# Fitting a minibinder to a bacterial nicotinamide-nucleotide amidase

The target, a bacterial nicotinamide-nucleotide amidase: MEPISHDTPDELARALGEQLLARRWMMGTAESCTGGRIAAAMTSLSGSSAYFAGGIVSYSNEVKRRVLGVLAESLVQYGAVSRDVVEQMAQGAIEALGVDCAVATSGIAGPTGGTPDKPVGTVWIAAALKDQTHSACFHFQGDRHQIMSQATCEALRLLLSLFANLCVEDA

The starting design, a 65-residue minibinder with four helices: MLTLKEAMELFRERVKGKKGLHWKFVKLMRGEQSKEDDKILEEDPEKYAEIYQEAMEKFLKKEEQ

Computed backbone of the complex, before any changes:
Amino acid sequence: MEPISHDTPDELARALGEQLLARRWMMGTAESCTGGRIAAAMTSLSGSSAYFAGGIVSYSNEVKRRVLGVLAESLVQYGAVSRDVVEQMAQGAIEALGVDCAVATSGIAGPTGGTPDKPVGTVWIAAALKDQTHSACFHFQGDRHQIMSQATCEALRLLLSLFANLCVEDA
Amino acid sequence: MLTLKEAMELFRERVKGKKGLHWKFVKLMRGEQSKEDDKILEEDPEKYAEIYQEAMEKFLKKEEQ
Repeated sequence: MEPISHDTPDELARALGEQLLARRWMMGTAESCTGGRIAAAMTSLSGSSAYFAGGIVSYSNEVKRRVLGVLAESLVQYGAVSRDVVEQMAQGAIEALGVDCAVATSGIAGPTGGTPDKPVGTVWIAAALKDQTHSACFHFQGDRHQIMSQATCEALRLLLSLFANLCVEDA
Repeated sequence: MLTLKEAMELFRERVKGKKGLHWKFVKLMRGEQSKEDDKILEEDPEKYAEIYQEAMEKFLKKEEQ
């Protein structure tokens, strides 16, 4: 996992918007623990409707199932904070929102809700493009707000990193 | 006989590197889920594992690649 950079959410959102505009792609979000912060970062920029379609705050397992199509067996076997669930959230957001790519977060912002296997600060993040999905598990430090803010930045960074692996045509 | 968890992990390994195949199966299972299936998953995980494995094998045979 790459070290955390000093980029602000606004700088990451701007960089991501530039990549999306260059490709004429739309994006969306599926957020649990970040509570809508990723969508807020994307929409903070004037003109973002040209590349941001919307977000789903899937805070309950029932919303993950009904809106994002997350499988019951994935929730039962791995829990909501897991690779399989967050990847399905990202892919589900692509389908539900009709977009080209999406980012998803599922984690434990605290101060409660941690377990020995998944302590407070555990956040799974996925970024999906139509034919690929990448995910990573992060262990953030700090209070609830700090964990949510770090998860927001890392979600934007993960999706942005997928564009770095694509061939970008010059305008 | 595989547990549900083992079957799910086997499927993921079988489709590793095959773009979109995992999600395609997730969509298939999503479309087949019902309140009855949720009850089986909760109350008889061995029976659900058999259902899952059968669906998985049918899917893989259809995808011939």

The site was a mostly helical face of the target. It ran from Arg65 past Leu71, Glu73 and Tyr78, along a helix bearing Asp84, Glu87 and Glu95, to a loop at Asp131. Below, residues numbered 65 or higher are the target's, and the rest are the binder's.

Every structure and binding outcome here came from computational prediction, and none was measured. Each mutant was compared with the working design, the best up to that point.

## 1. M8S and D38L

We began with M8S and D38L. In the binder's first helix, Met8 lay against the target's Glu73, Ser74, Gln77 and Tyr78, while Asp38, in the third, formed a salt bridge with Arg65.

All told, this mutant was predicted to bind much more weakly. It had no reliable placement on the target. Serine is probably too short to replace methionine's packing, and leucine cannot pair with a charge, but either loss could have been responsible.

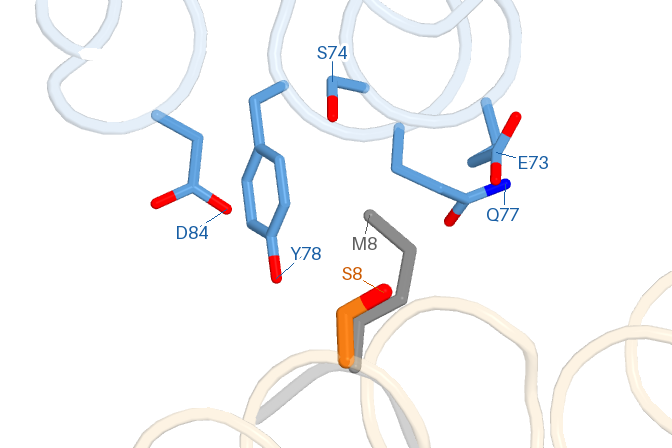
M8S beside the target's Glu73, Ser74, Gln77 and Tyr78, with the old side chain gray, the new one orange and target residues blue. The close-ups each come from a single predicted structure, whose polar contacts are dashed; the text goes by what most predictions agree on, which may be fewer bonds.

## 2. R12K, V26N and Y48F

Next came R12K, V26N and Y48F. Arg12 bridged to Asp84 and Glu87, despite resting against the like-charged Arg83. Val26 touched Leu71 and Gln88, and Tyr48 hydrogen-bonded to Glu73.

Built from the working design, this mutant was by far the weaker predicted binder. No dependable complex emerged. Lysine spans two carboxylates less readily than arginine, asparagine is a polar neighbor for leucine, and phenylalanine lacks tyrosine's hydroxyl. Any of these might have mattered.

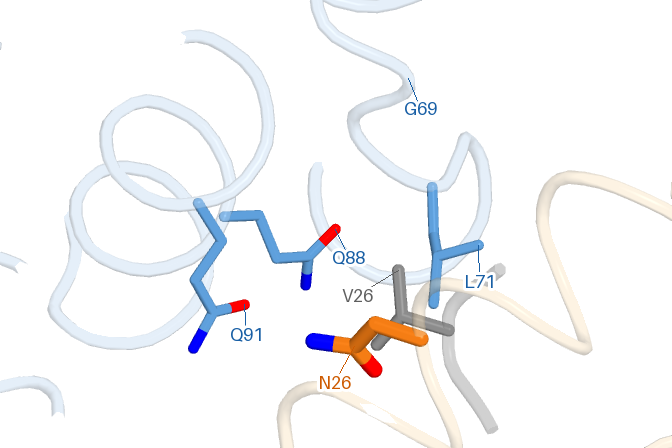
V26N near the target's Leu71 and Gln88.

## 3. R30L

R30L changed a second-helix arginine that lay against the target's Gly69 and paired with Glu95.

With this replacement, the binder was expected to bind far worse. Its position on the target became uncertain. Arginine's reach and charge had apparently helped hold it there, and leucine offers neither.

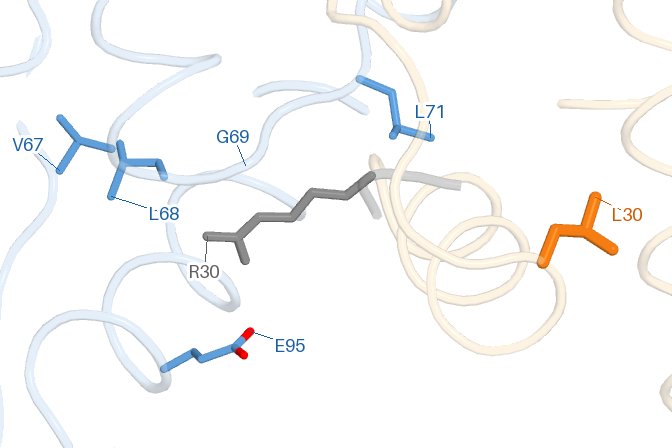
R30L, overlaid on the working design's pose, near the target's Gly69 and Glu95.

## 4. K19H and R30F

Here K19H was paired with R30F. The loop residue Lys19 touched Asp131, and Arg30 still met Gly69 and Glu95.

Overall, computed binding was much weaker. The model could not settle on a complex. As with leucine, a nonpolar side chain at position 30 may have suited Glu95 poorly, though the histidine could also have contributed.

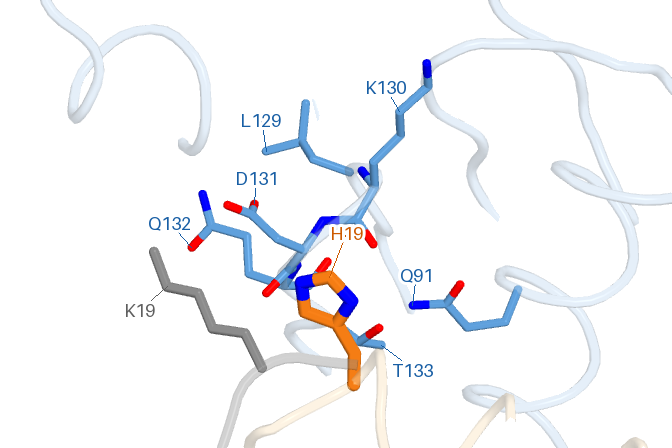
K19H, overlaid on the working design's pose, by the target's Asp131 and Gln132.

## 5. F11I and M29R

This mutant carried F11I and M29R. Phe11, in the first helix, had no lasting contact with the target, and Met29, in the second, rested on Leu71.

Of the two designs, the mutant was the stronger predicted binder, and it became the working design. Arg29 kept the Leu71 contact and added a salt bridge to Glu73. Arg30 and Gln33 also reached Leu71, while Trp23 left Gly92. Arginine plausibly fitted because its hydrocarbon stem can pack while its tip pairs with an acid. Ile11 made no steady contact, but this comparison could not exclude an indirect role.

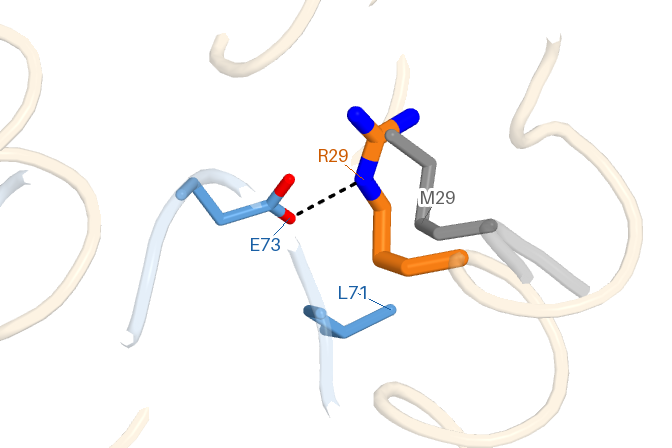
M29R beside the target's Leu71 and Glu73.

## 6. K5L

K5L replaced a first-helix lysine that leaned on the target's Tyr78.

Once this replacement was made, the binder was expected to bind better, and we carried it forward. Leu5 stayed on Tyr78, probably a better nonpolar partner for the ring. Farther away, the binder's Trp23 left Glu95 and settled against Ile94, Ala128 and Asp131, suggesting a shift in seating. Glu9 lost its hydrogen bond to Tyr78, and Arg30 its contact with Leu71.

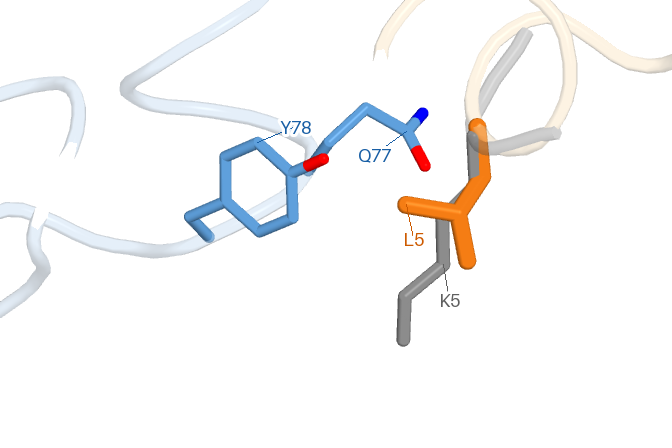
K5L next to the target's Gln77 and Tyr78.

## 7. M8V, K19I and R29M

M8V, K19I and R29M came together. Met8 touched Glu73, Gln77 and Tyr78, Lys19 touched Asp131 and Gln132, and Arg29 spanned Leu71 and Glu73.

Taken together, they gave much weaker predicted binding. No trustworthy pose remained. Two positive charges near target acids had gone, and valine shortened the reach at position 8, so there were several possible causes.

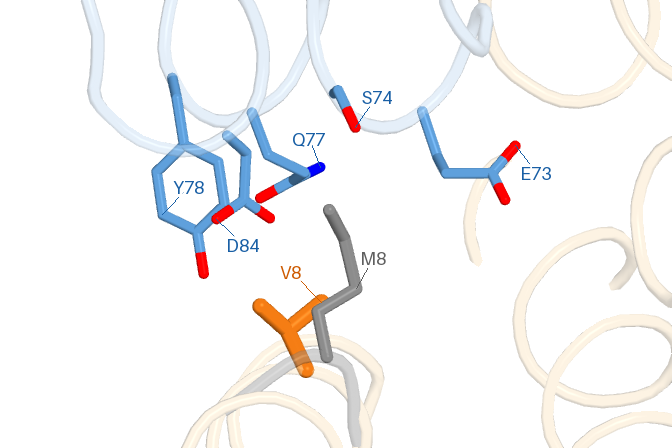
M8V, overlaid on the working design's pose, near the target's Glu73, Gln77 and Tyr78.

## 8. L4P, L41N and Y52H

We then came to L4P, L41N and Y52H. Leu4 met Glu73 and Gln77, Leu41 covered Ala72 and Val76, and Tyr52 lay against Glu73.

Beside the working design, this was much the weaker binder in the model. It could not be placed with confidence. Proline may have disturbed the first helix, asparagine is a poor match for a nonpolar patch, and histidine offers a smaller ring. Their effects could not be separated.

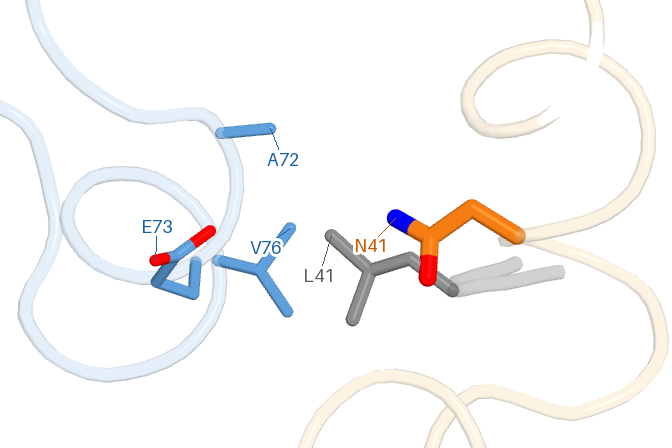
L41N, overlaid on the working design's pose, near the target's Ala72 and Val76.

## 9. E42K

E42K reversed a charge in the third helix, at a position with no persistent target contact.

With lysine there, the binder was expected to bind worse. Lys42 made no steady contact either, yet Trp23 lost Ile94, Ala128 and Asp131. Nothing local explained that distant change.

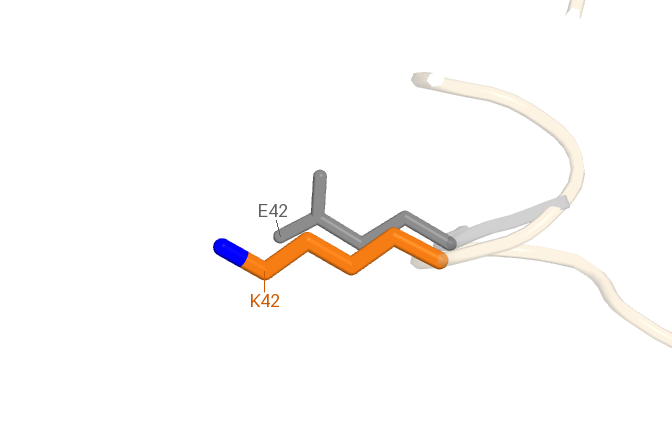
E42K, with no target residue close enough to draw.

## 10. V26I, R29Q and Q33N

V26I, R29Q and Q33N all bordered the target's Leu71. Besides touching it, Val26 met Gln88, Arg29 paired with Glu73, and the loop residue Gln33 hydrogen-bonded to Glu73.

All told, modelled binding was far weaker. Ile26 kept both contacts, but Gln29 held only Leu71, and the shorter Asn33 just grazed Leu71 and Glu73. Trp23 again left Ile94, Ala128 and Asp131. Losing two polar links to Glu73 seemed the likeliest cause.

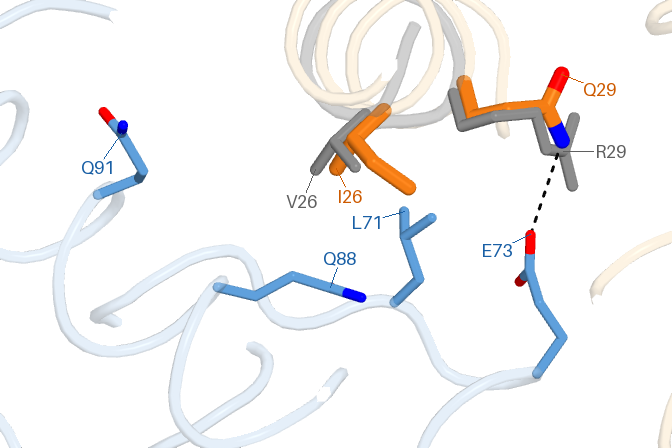
V26I and R29Q near the target's Leu71, Glu73 and Gln88.

## 11. R29M and E42K

This mutant combined R29M, at the residue spanning Leu71 and Glu73, with E42K, away from the target.

Relative to the working design, it was the weaker predicted binder by a wide margin. Met29 kept Leu71 without the salt bridge, and Lys42 still had no steady partner. Leu41 gained Glu73, while Trp23 lost the same three contacts. The drop exceeded that for E42K alone, which pointed toward position 29.

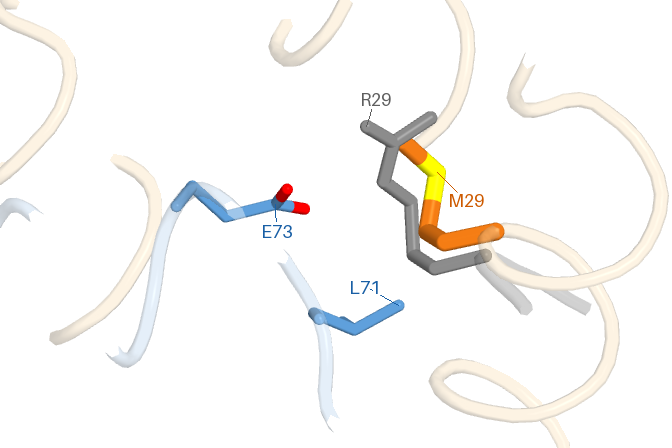
R29M beside the target's Leu71 and Glu73.

## 12. R12F and Q33E

Next were R12F and Q33E. Arg12 paired with Asp84 and Glu87 beside Arg83, and Gln33 touched Leu71 and hydrogen-bonded to Glu73.

With both replacements, the binder was expected to bind much worse. No convincing arrangement was found. Phenylalanine cannot form salt bridges, and a glutamate at position 33 would probably repel Glu73. Either might have been enough.

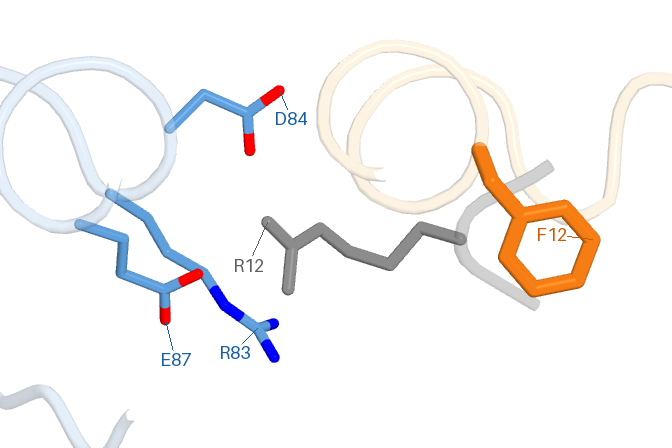
R12F, overlaid on the working design's pose, by the target's Arg83, Asp84 and Glu87.

## 13. R29M

R29M now appeared alone, replacing the arginine that rested on Leu71 and bridged to Glu73.

On its own, it made predicted binding far weaker. Met29 retained only Leu71. Trp23 traded Ile94, Ala128 and Asp131 for Gln88, and Glu9 regained its hydrogen bond to Tyr78. This isolated the value of Arg29. Since both side chains touched Leu71, the salt bridge was the likely difference.

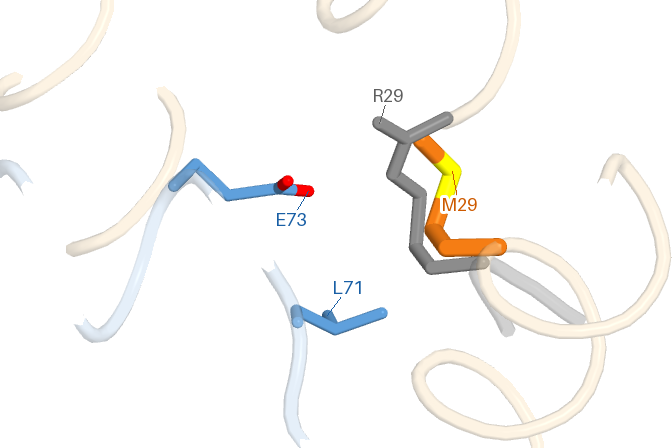
R29M with the target's Leu71 and Glu73.

## 14. L5Y, W23R and D38W

This mutant carried L5Y, W23R and D38W. Leu5 lay on Tyr78, Trp23 sat among Gln91, Ile94, Ala128 and Asp131, and Asp38 paired with Arg65.

Set against the working design, it was much the weaker computed binder. Tyr5 stayed on Tyr78, which Glu9 also engaged. Arg23 kept only Gln91 and added a hydrogen bond to the Lys130 backbone. Trp38 lay against Arg65 and Ala72, and Gln33 left Leu71. The new contacts apparently could not make up for the lost tryptophan packing and salt bridge.

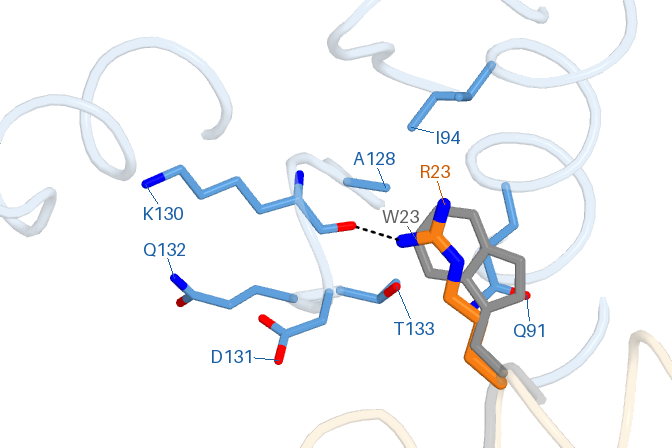
W23R near the target's Gln91, Ile94, Ala128, Lys130 and Asp131.

## 15. K35E, D37Q and E42K

K35E, D37Q and E42K all fell in the third helix, where none of the three old residues touched the target consistently.

With these replacements, the binder was expected to bind better, and this became the working design. The new residues made no steady contacts either, so the interface gave no explanation. E42K had been unfavorable alone, so its effect may have depended on neighboring charges, or the other two replacements may have outweighed it.

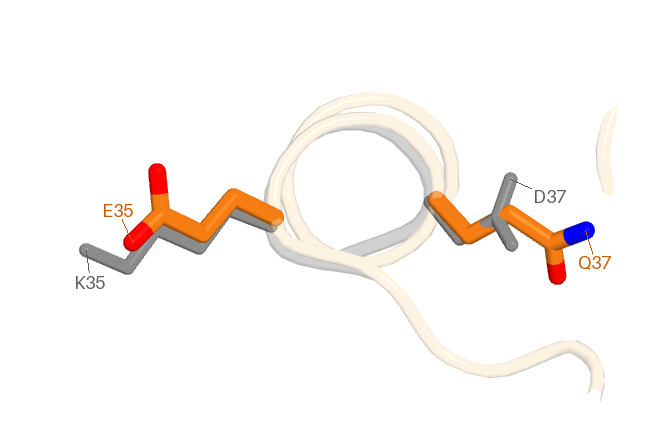
K35E and D37Q, with no target residue close enough to draw.

## 16. L5E and M8Y

L5E and M8Y altered the first helix. Both old residues touched Gln77 and Tyr78, and Met8 also reached Glu73.

Overall, predicted binding was much weaker. The complex was no longer well defined. Glutamate may have been too polar against Tyr78, or tyrosine too bulky and rigid for methionine's space.

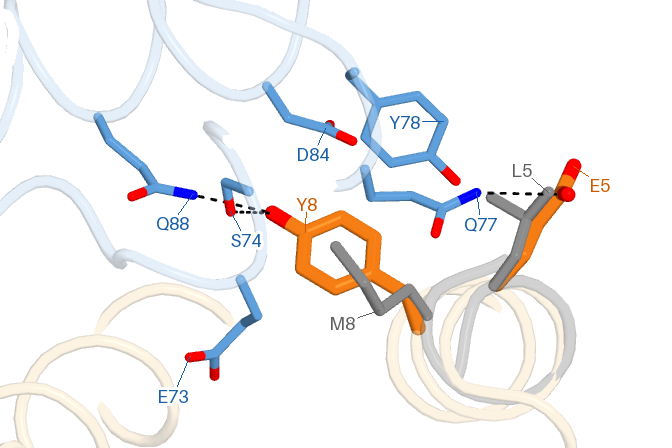
L5E and M8Y near the target's Glu73, Gln77 and Tyr78.

## 17. K19E and L41Q

K19E came with L41Q. Lys19 touched Asp131, and Leu41 covered Ala72 and Val76.

Compared with the working design, this mutant was by far the weaker modelled binder. Glu19 touched Gln132 instead, and Gln41 only brushed Ala72, Glu73 and Val76. Trp23 exchanged Ile94, Ala128 and Asp131 for Glu95. Repulsion from Asp131 and poorer nonpolar packing were both plausible causes.

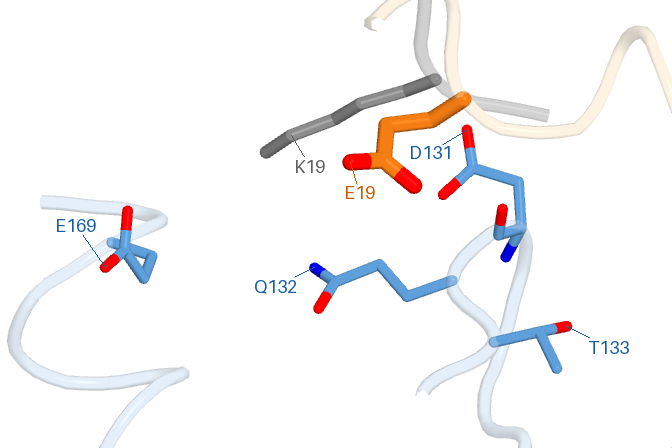
K19E near the target's Asp131 and Gln132.

## 18. L4I

L4I changed a first-helix leucine that touched Glu73 and Gln77.

With isoleucine there, the binder was expected to bind about equally well, and the working design kept Leu4. Ile4 held Gln77 but not Glu73, suggesting that this second contact mattered little.

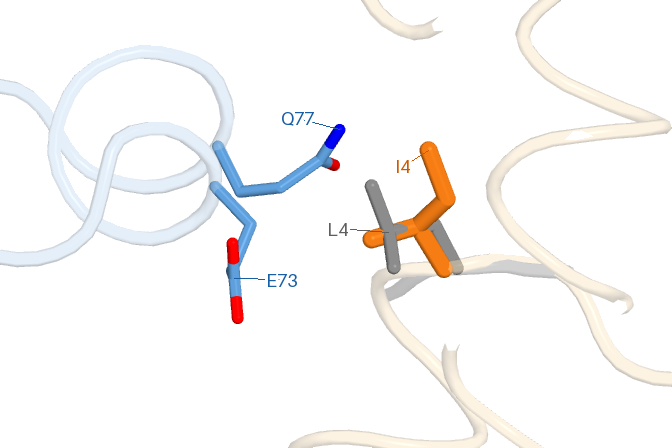
L4I beside the target's Glu73 and Gln77.

## What this target wanted

The best design overall was mutant 15: MLTLLEAMELIRERVKGKKGLHWKFVKLRRGEQSEEQDKILKEDPEKYAEIYQEAMEKFLKKEEQ

It carried K5L, F11I, M29R, K35E, D37Q and E42K. Its interface was modelled with confidence, and its predicted binding was far stronger than the starting design's.

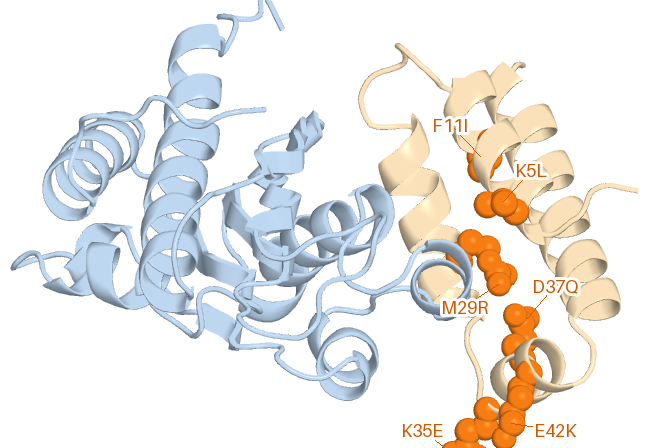
The final complex, with the target pale blue, the binder pale orange and side chains that differ from the start as orange spheres.

The predictions favored nonpolar packing combined with well-placed charges. The clearest preferences were leucine over lysine at position 5, against the target's Tyr78, and arginine at position 29, lying on Leu71 and pairing with Glu73. Arginine also beat leucine at position 30, although in the final model it touched only Gly69 and the binder's Lys27 paired with Glu95. Position 4 accepted leucine or isoleucine.

Evidence from combined replacements was less direct. It favored keeping flexible Met8 against Gln77 and Tyr78, Leu41 on Ala72 and Val76, and the broad ring of Trp23 against Ile94, Ala128 and Asp131. Trp23 lost those contacts in every later mutant that kept a pose but had weaker predicted binding. The same kind of evidence supported Arg12 facing Asp84 and Glu87, Lys19 by Asp131, Asp38 facing Arg65, and Gln33 and Tyr48 as hydrogen-bonding partners around Ala72 and Glu73.

The predictions argued against removing those charge pairs, placing acids beside Glu73 or Asp131, and putting polar side chains on the nonpolar patches. Charge changes away from the interface also mattered, and were best judged in combination.